A helical glutamate, met by two of a nanobody's binding loops at once, marks the site considered here on an HTH dtxR-type domain-containing protein. Charged side chains and a patch of small or aliphatic residues lie nearby.

Target sequence: MADAQKPLTPSAIKYLLTLLELCQKDAGARCMDIAEQLRVTKPSVHSMIENLCAAGLAEKKKYGTVFLTPEGRMQAERYAVCCSLLRGRMQQTLGLNEEDARSAACAVLAQLPDAVPQMMERLSRGY

Starting nanobody: QVKLQQSGGGLVQPGGSLRLSCAASESISRPVALGWYRQAPGNQRELVATIYRSGSTYYADSVKGRFTISRDNAKNTVYLQMNNLEPGDTAVYYCNLWKFRRDGDLEPYWGQGTQVTVSS

Predicted complex (target, then binder):
Amino acid sequence: MADAQKPLTPSAIKYLLTLLELCQKDAGARCMDIAEQLRVTKPSVHSMIENLCAAGLAEKKKYGTVFLTPEGRMQAERYAVCCSLLRGRMQQTLGLNEEDARSAACAVLAQLPDAVPQMMERLSRGY
Amino acid sequence: QVKLQQSGGGLVQPGGSLRLSCAASESISRPVALGWYRQAPGNQRELVATIYRSGSTYYADSVKGRFTISRDNAKNTVYLQMNNLEPGDTAVYYCNLWKFRRDGDLEPYWGQGTQVTVSS
């Protein structure tokens, strides 16, 4: 099962960012809270959480709460900062509203996962 | 609103060292990332170093091996230790932090800037 570091989908990145936000108090996230925040069905959440667990980015613990693994947290943190920088440029330069800018930023990050460190450095220039 | 108060800059000879400090008005244990940026005259601001809440770090290639970012959560302070300074390190240095707002957006907050001058 040596995953060739399959790129995360825009949806998977949105889940990682949501987990980062919900887990800031170290309490873990319930699938119902994730579903509410992302406005998706609970079956969709369960399916994506299984995928993230299989990728080593999340884990389920007691009572079905979901936590980020150390690797998942590290990736989510970097995606979150890079996404915020990119979203800001899209709003300022392209005039996209908040929701469209966030979705576009996630799509870019999903397409270019190996470039995230370089994008973070370059997007920070002129900030 | 978070306030960041910087200190520790100044004038130093090439090869010397400085330690920058950035004290926050609230706990630094929850922000997603703490960082240092710099801006030399006529240039764009650039990322120097980041320390994430997870403990992982990132350094720009130009400072790797010479600069170290660290934090002291008890003092709500992030530091940048700068060793073997070069004239090219001359800049205004800014600390920042990235935290979630109540509406869920991740936003940066910036310090006032501290001048570092490496004399030729």

Numbering runs sequentially along each chain and follows no antibody scheme. The glutamate is the target's Glu77, touched by CDR1 and CDR2, while CDR3 covers the target's Ala80, Val81, Ser84 and Leu85. All structures and outcomes here are computed predictions about the interface, not measurements.

The predicted outcome of the first substitution, Phe100→Asp in CDR3, is no real change in binding. The ring lies against the target's Leu20, Glu21 and Gln24, whereas aspartate hydrogen-bonds to Gln24. The binder's Arg30 and Arg53 lose polar contacts, but its Asp103 backbone gains bonds to the target's Glu21 and Arg102, perhaps in compensation. Phenylalanine stays.

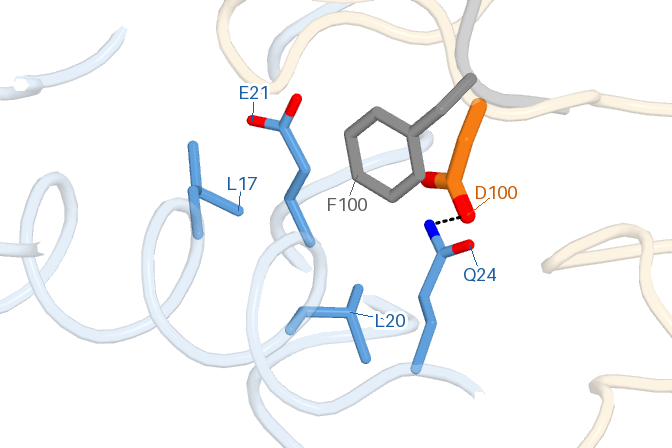
Phe100→Asp, with the old side chain gray, the new one orange, and target residues including Leu20, Glu21 and Gln24 blue. Throughout, dashed lines are the polar contacts of just the one model drawn; the text counts only contacts that most of the models share.

Once Asp105→Thr is made in CDR3, the binder is expected to grip the target more tightly. Aspartate holds a negative charge near the target's Glu98, while neutral threonine only brushes Glu98 and Arg87. Relief of repulsion is the likely benefit, though the binder's Thr50 also gains contact with the target's Met120. This mutant becomes the best design so far.

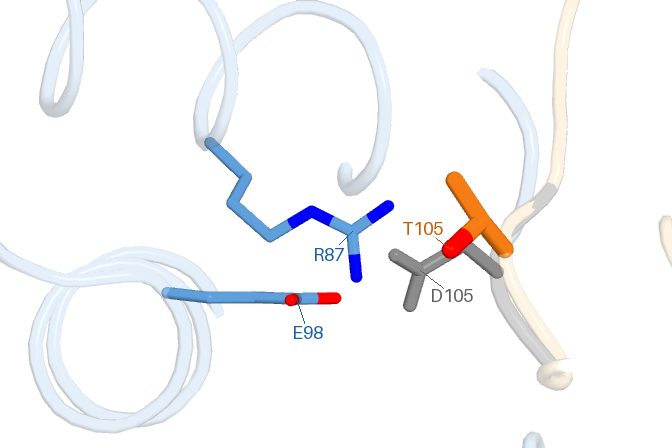
Asp105→Thr beside the target's Arg87 and Glu98.

Following Tyr52→Ile, Ser54→Pro and Trp98→Ser, predicted binding is far weaker. The mutant cannot be placed reliably. It gives up CDR2's ring against the target's Glu77 and Arg78, serine's hydrogen bonds to Glu77, and CDR3's indole over Val81, Ser84 and Leu85. Any of these losses could be responsible.

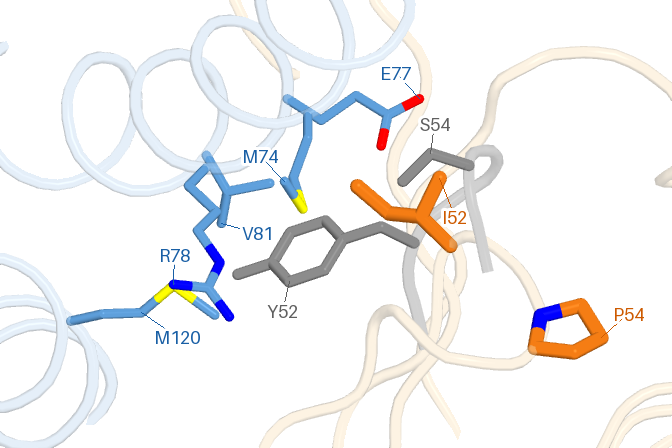
Tyr52→Ile and Ser54→Pro, laid onto the earlier pose near the target's Glu77 and Arg78.

The mutant with Tyr52→Arg and Phe100→Pro is modelled as a much weaker binder than the best design so far. No dependable complex emerges. Both aromatic contacts are removed; in addition, arginine may repel the target's Arg78, and proline may distort CDR3.

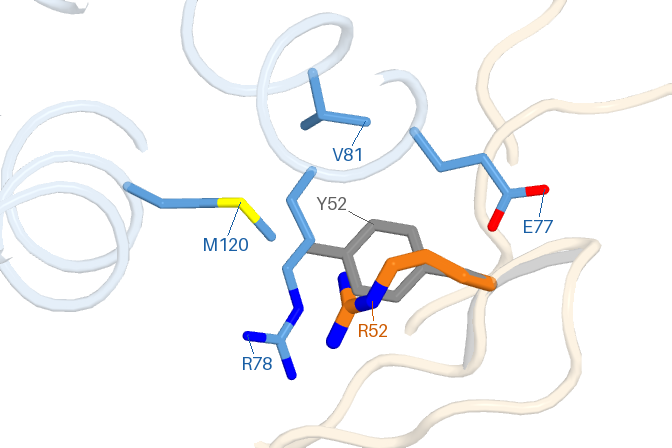
Tyr52→Arg, laid onto the earlier pose near the target's Glu77, Arg78 and Val81.

The computed outcome of Ser54→Lys, Tyr58→Phe and Phe100→Arg is a large loss of binding. The binder's orientation becomes uncertain. CDR2 loses the hydroxyls that bond to the target's Glu77 and Glu121, and a charge replaces the ring beside the target's Leu20, but these effects cannot be separated.

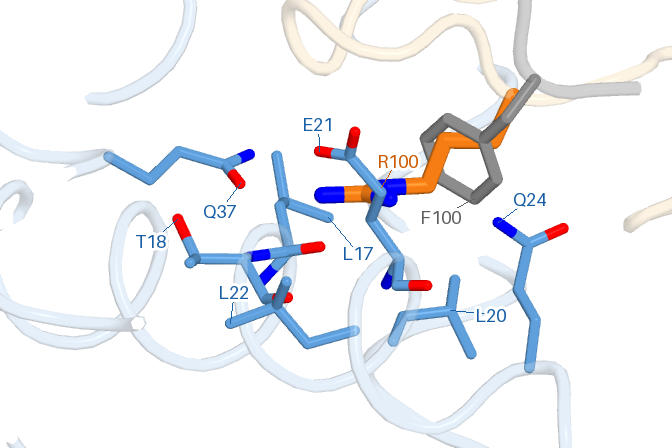
Phe100→Arg, laid onto the earlier pose near the target's Leu20, Glu21 and Gln24.

With Arg30→Asn, Arg53→Tyr and Ser56→His made, the binder is expected to hold about as tightly as the best design so far. Asn30 in CDR1 meets the target's Gln24 and removes a like charge near Lys25. Tyr53 forfeits a salt bridge to the target's Asp26 and a bond to the Gln24 backbone, but also removes a charge near Arg73. His56, like serine, rests on the target's Met74. Gains and losses may cancel, and none of the substitutions is kept.

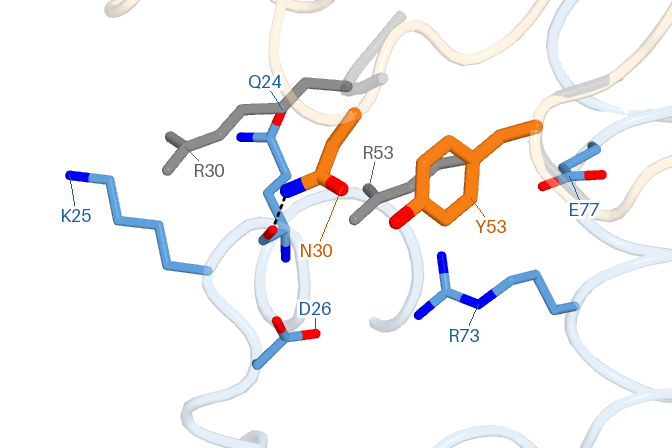
Arg53→Tyr and Arg30→Asn near the target's Gln24, Lys25, Asp26 and Arg73.

Following Tyr52→Asp, Phe100→Tyr and Leu106→Arg, the nanobody is predicted to bind far more weakly. No trustworthy arrangement is found. Leu106 in CDR3 normally sits on the target's Ala80, Val81 and Ser84, probably a poor home for arginine, and Asp52 would bring like charge toward the target's Glu77.

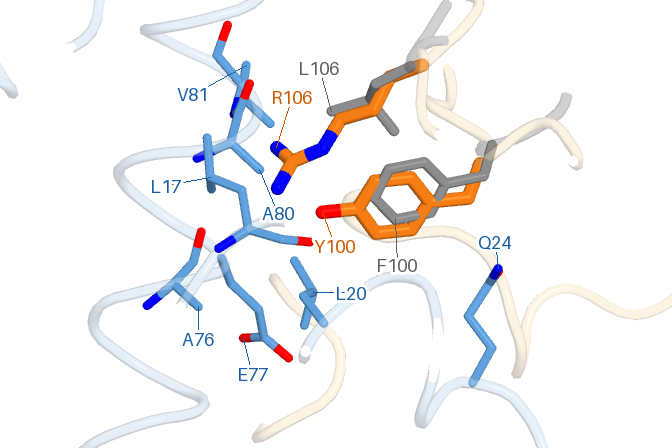
Leu106→Arg and Phe100→Tyr, laid onto the earlier pose near the target's Leu20, Ala80 and Val81.

The mutant carrying Val32→Gly and Tyr52→Glu is a weaker predicted binder than the best design so far. Both original side chains touch the target's Glu77. Without them the nanobody docks differently, with Glu52 bonding to the target's Ser84 and leaning on Leu85, which Gly32 only grazes. The lost packing may have helped set the orientation.

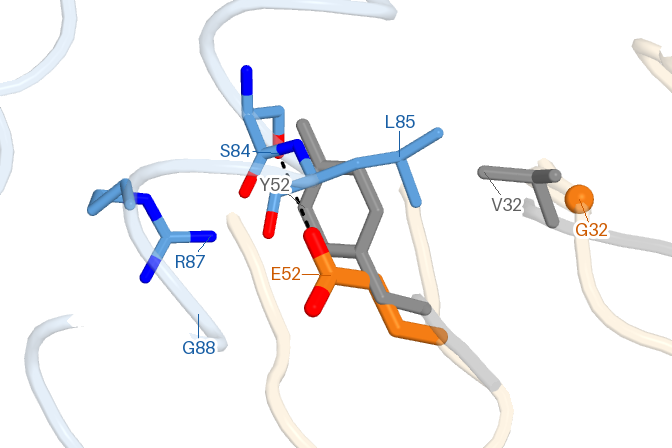
Tyr52→Glu and Val32→Gly near the target's Ser84 and Leu85, with the old binder laid onto the new pose.

The predicted outcome of Val32→Leu in CDR1 is a large loss of binding. Valine fits against the target's Leu20 and Glu77, whereas the leucine mutant has no convincing placement. Since both are hydrophobic, the likely difficulty is leucine's extra length and different branching.

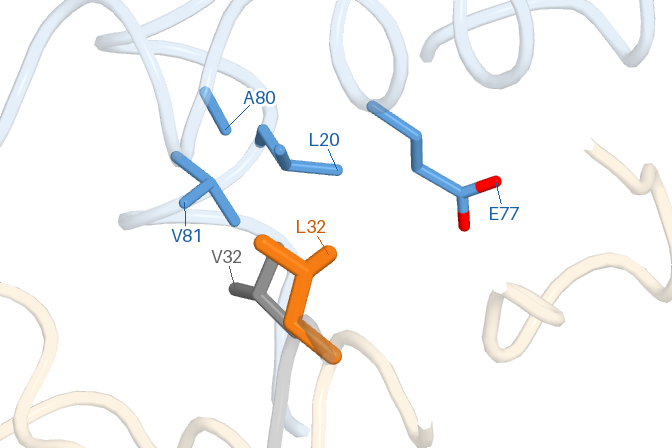
Val32→Leu among the target's Leu20, Glu77, Ala80 and Val81.

Once Tyr52→Ser is made, the modelled grip loosens. Serine touches and hydrogen-bonds to the target's Glu77 but no longer packs against Arg78, and the binder's Val32, Thr50 and Ser56 also lose contacts. A new hydrogen bond apparently cannot replace a ring's broad surface.

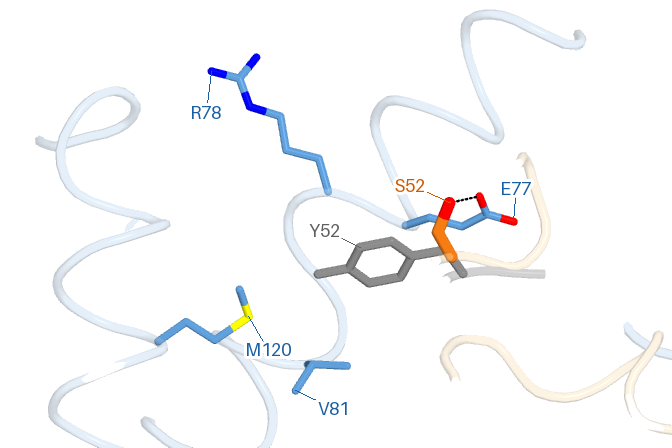
Tyr52→Ser beside the target's Glu77 and Arg78.

Following Arg30→Lys, Arg53→Gly and Thr57→Asp, predicted binding is about as strong as before. Glycine gives up the salt bridge to the target's Asp26, but removes the like charge near Arg73 and bonds through its backbone to Glu77. Lys30 and Asp57 scarcely reach the target. The best design so far still carries only Asp105→Thr.

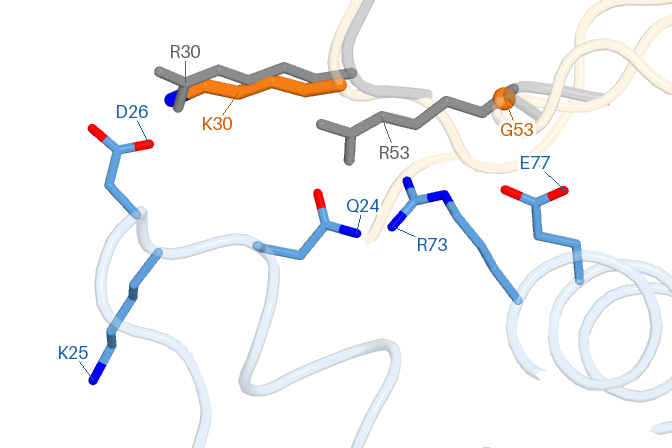
Arg53→Gly and Arg30→Lys near the target's Gln24, Asp26, Arg73 and Glu77.

The mutant with Tyr52→Phe, Tyr58→Asp and Phe100→Tyr is computed to be a stronger binder than the best design so far. Phe52 preserves the packing against the target's Glu77 and Arg78, and Tyr100 keeps Glu21 and Gln24 while leaving Leu20. Asp58 trades contacts with the target's Pro117 and Glu121 for a salt bridge to Arg78. The binder's Thr105 and Leu106 also gain hydrogen bonds, to the target's Glu98 and Arg87 respectively. The salt bridge may help, but no substitution is tested alone. All three are carried forward.

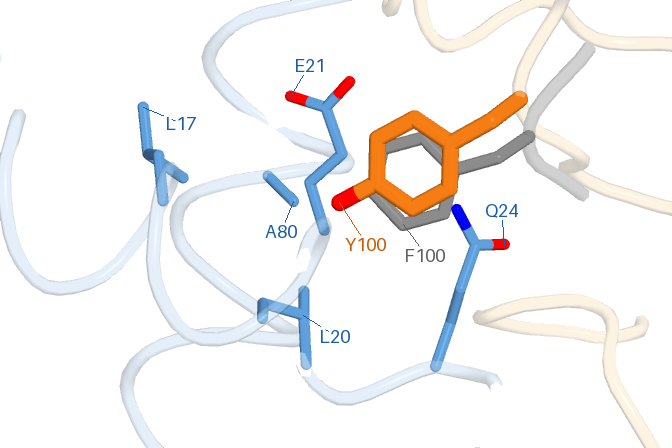
Phe100→Tyr beside the target's Leu20, Glu21 and Gln24.

The expected outcome of Ser56→Asp in CDR2 is a loss of binding. Contact with the target's Met74 persists, and a hydrogen bond to Arg78 becomes a salt bridge, so the contacts offer no clear explanation. Possibly another carboxylate is unwelcome when the binder's Asp58 already pairs with that arginine.

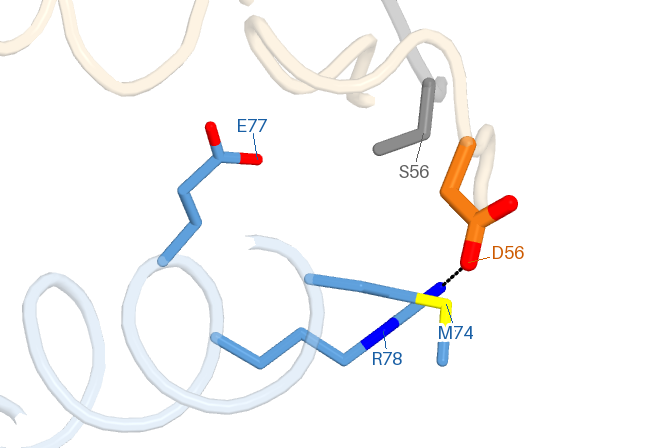
Ser56→Asp beside the target's Met74, Glu77 and Arg78.

Once Ser54→Ala is made, the binder is predicted to hold more loosely than the best design so far. Alanine keeps the contact with the target's Arg73 and the backbone bond to Glu77. Only the side-chain bond to Glu77 disappears, which suggests that the hydroxyl matters.

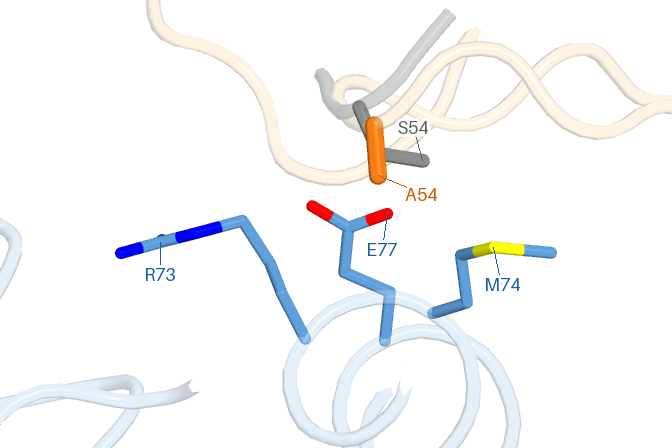
Ser54→Ala beside the target's Arg73, Met74 and Glu77.

Following Pro31→Ala and Thr105→Ile, the modelled nanobody binds more strongly. Position 31 in CDR1 makes no lasting target contact in either form. Isoleucine exchanges a hydrogen bond to the target's Glu98 for packing against Glu98 and Arg102, plausibly along their aliphatic stems, while the binder's Val32 loses touch with the target's Leu20. An indirect contribution from alanine remains possible, and both substitutions are kept.

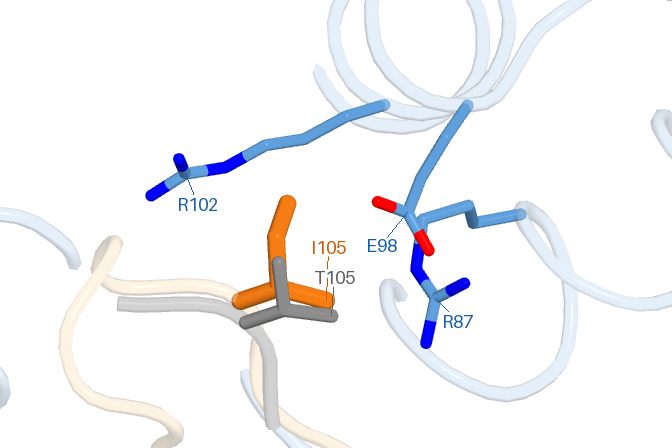
Thr105→Ile beside the target's Arg87, Glu98 and Arg102.

The mutant with Phe52→Asp, Tyr100→Phe and Gly104→Glu is predicted to be a far weaker binder. It adopts another pose, with Asp52 at the target's Leu85 and Arg89, and Phe100 at Glu121. Glu104 makes no stable contact, where glycine's backbone bonds to the target's Arg102. Because earlier designs accommodate Phe100, suspicion falls mainly on the new acids.

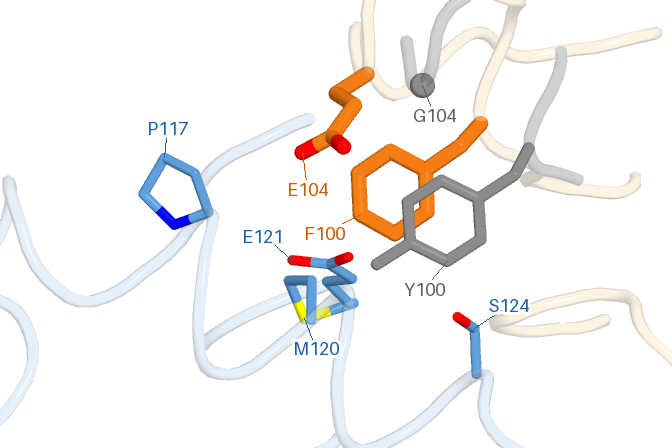
Tyr100→Phe and Gly104→Glu near the target's Met120 and Glu121, with the old binder laid onto the new pose.

The computed outcome of Ala33→Phe in CDR1 is a large loss of binding. Alanine just reaches the target's Val81. The ring presses on Val81 and Met120, but the nanobody shifts, and its Arg30 and Arg53 lose the target loop from Gln24 to Asp26. The added bulk probably acts as a wedge.

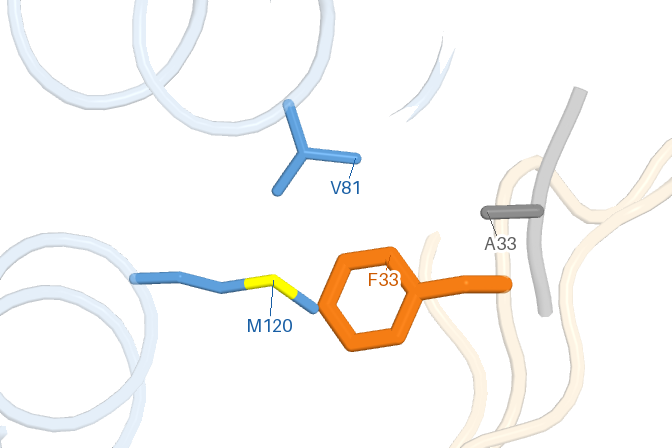
Ala33→Phe beside the target's Val81 and Met120.

Once Tyr100→Gly is made, the predicted grip is far looser. Packing against the target's Glu21 and Gln24 vanishes, and the binder's Arg30 and Arg53 again release the target loop, despite new hydrogen bonds elsewhere. Since aspartate is tolerated here in the starting design, the need may be for a side chain that reaches Gln24 or restrains CDR3, aromatic or not.

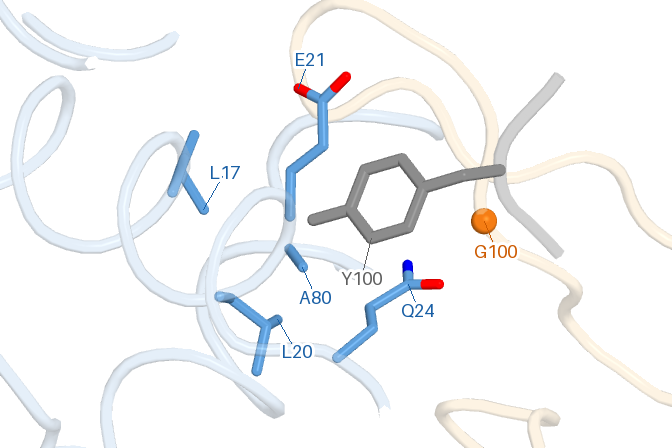
Tyr100→Gly beside the target's Leu20, Glu21 and Gln24.

The best design overall combines Pro31→Ala, Tyr52→Phe, Tyr58→Asp, Phe100→Tyr and Asp105→Ile. It is predicted to bind far better than the starting nanobody, with a confidently modelled interface.

Final sequence: QVKLQQSGGGLVQPGGSLRLSCAASESISRAVALGWYRQAPGNQRELVATIFRSGSTDYADSVKGRFTISRDNAKNTVYLQMNNLEPGDTAVYYCNLWKYRRDGILEPYWGQGTQVTVSS

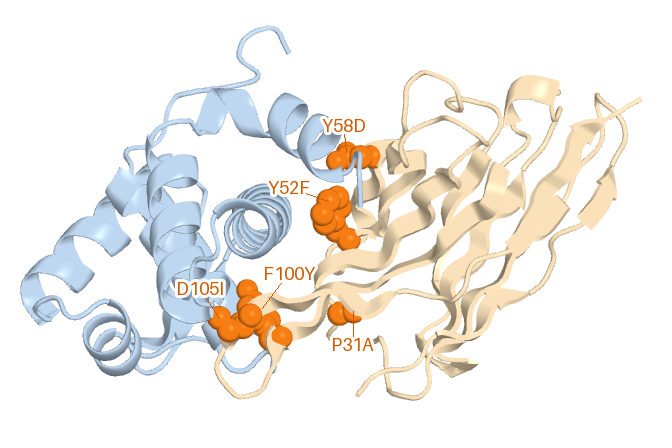
The final complex, with the target pale blue, the binder pale orange, and side chains that differ from the start as orange spheres.

Against this target, the predictions favor a close fit around its Glu77 and Arg78: an aromatic ring at binder position 52, serines at 54 and 56, valine at 32 and a small residue at 33. Asp58 complements Arg78, although its benefit is seen only in combination. In CDR3, they favor a side chain at 100 that reaches the target's Gln24, and an uncharged residue at 105 beside the target's Glu98. The binder's Trp98 and Leu106 cover the patch around the target's Val81 and appear worth keeping, though neither is varied alone. Binder positions 30 and 53 seem more forgiving.

The predictions argue against extra bulk at binder positions 32 and 33, loss of the ring at 52, glycine at 100, and aspartate at 56 or 105, even where such a change offers a new contact.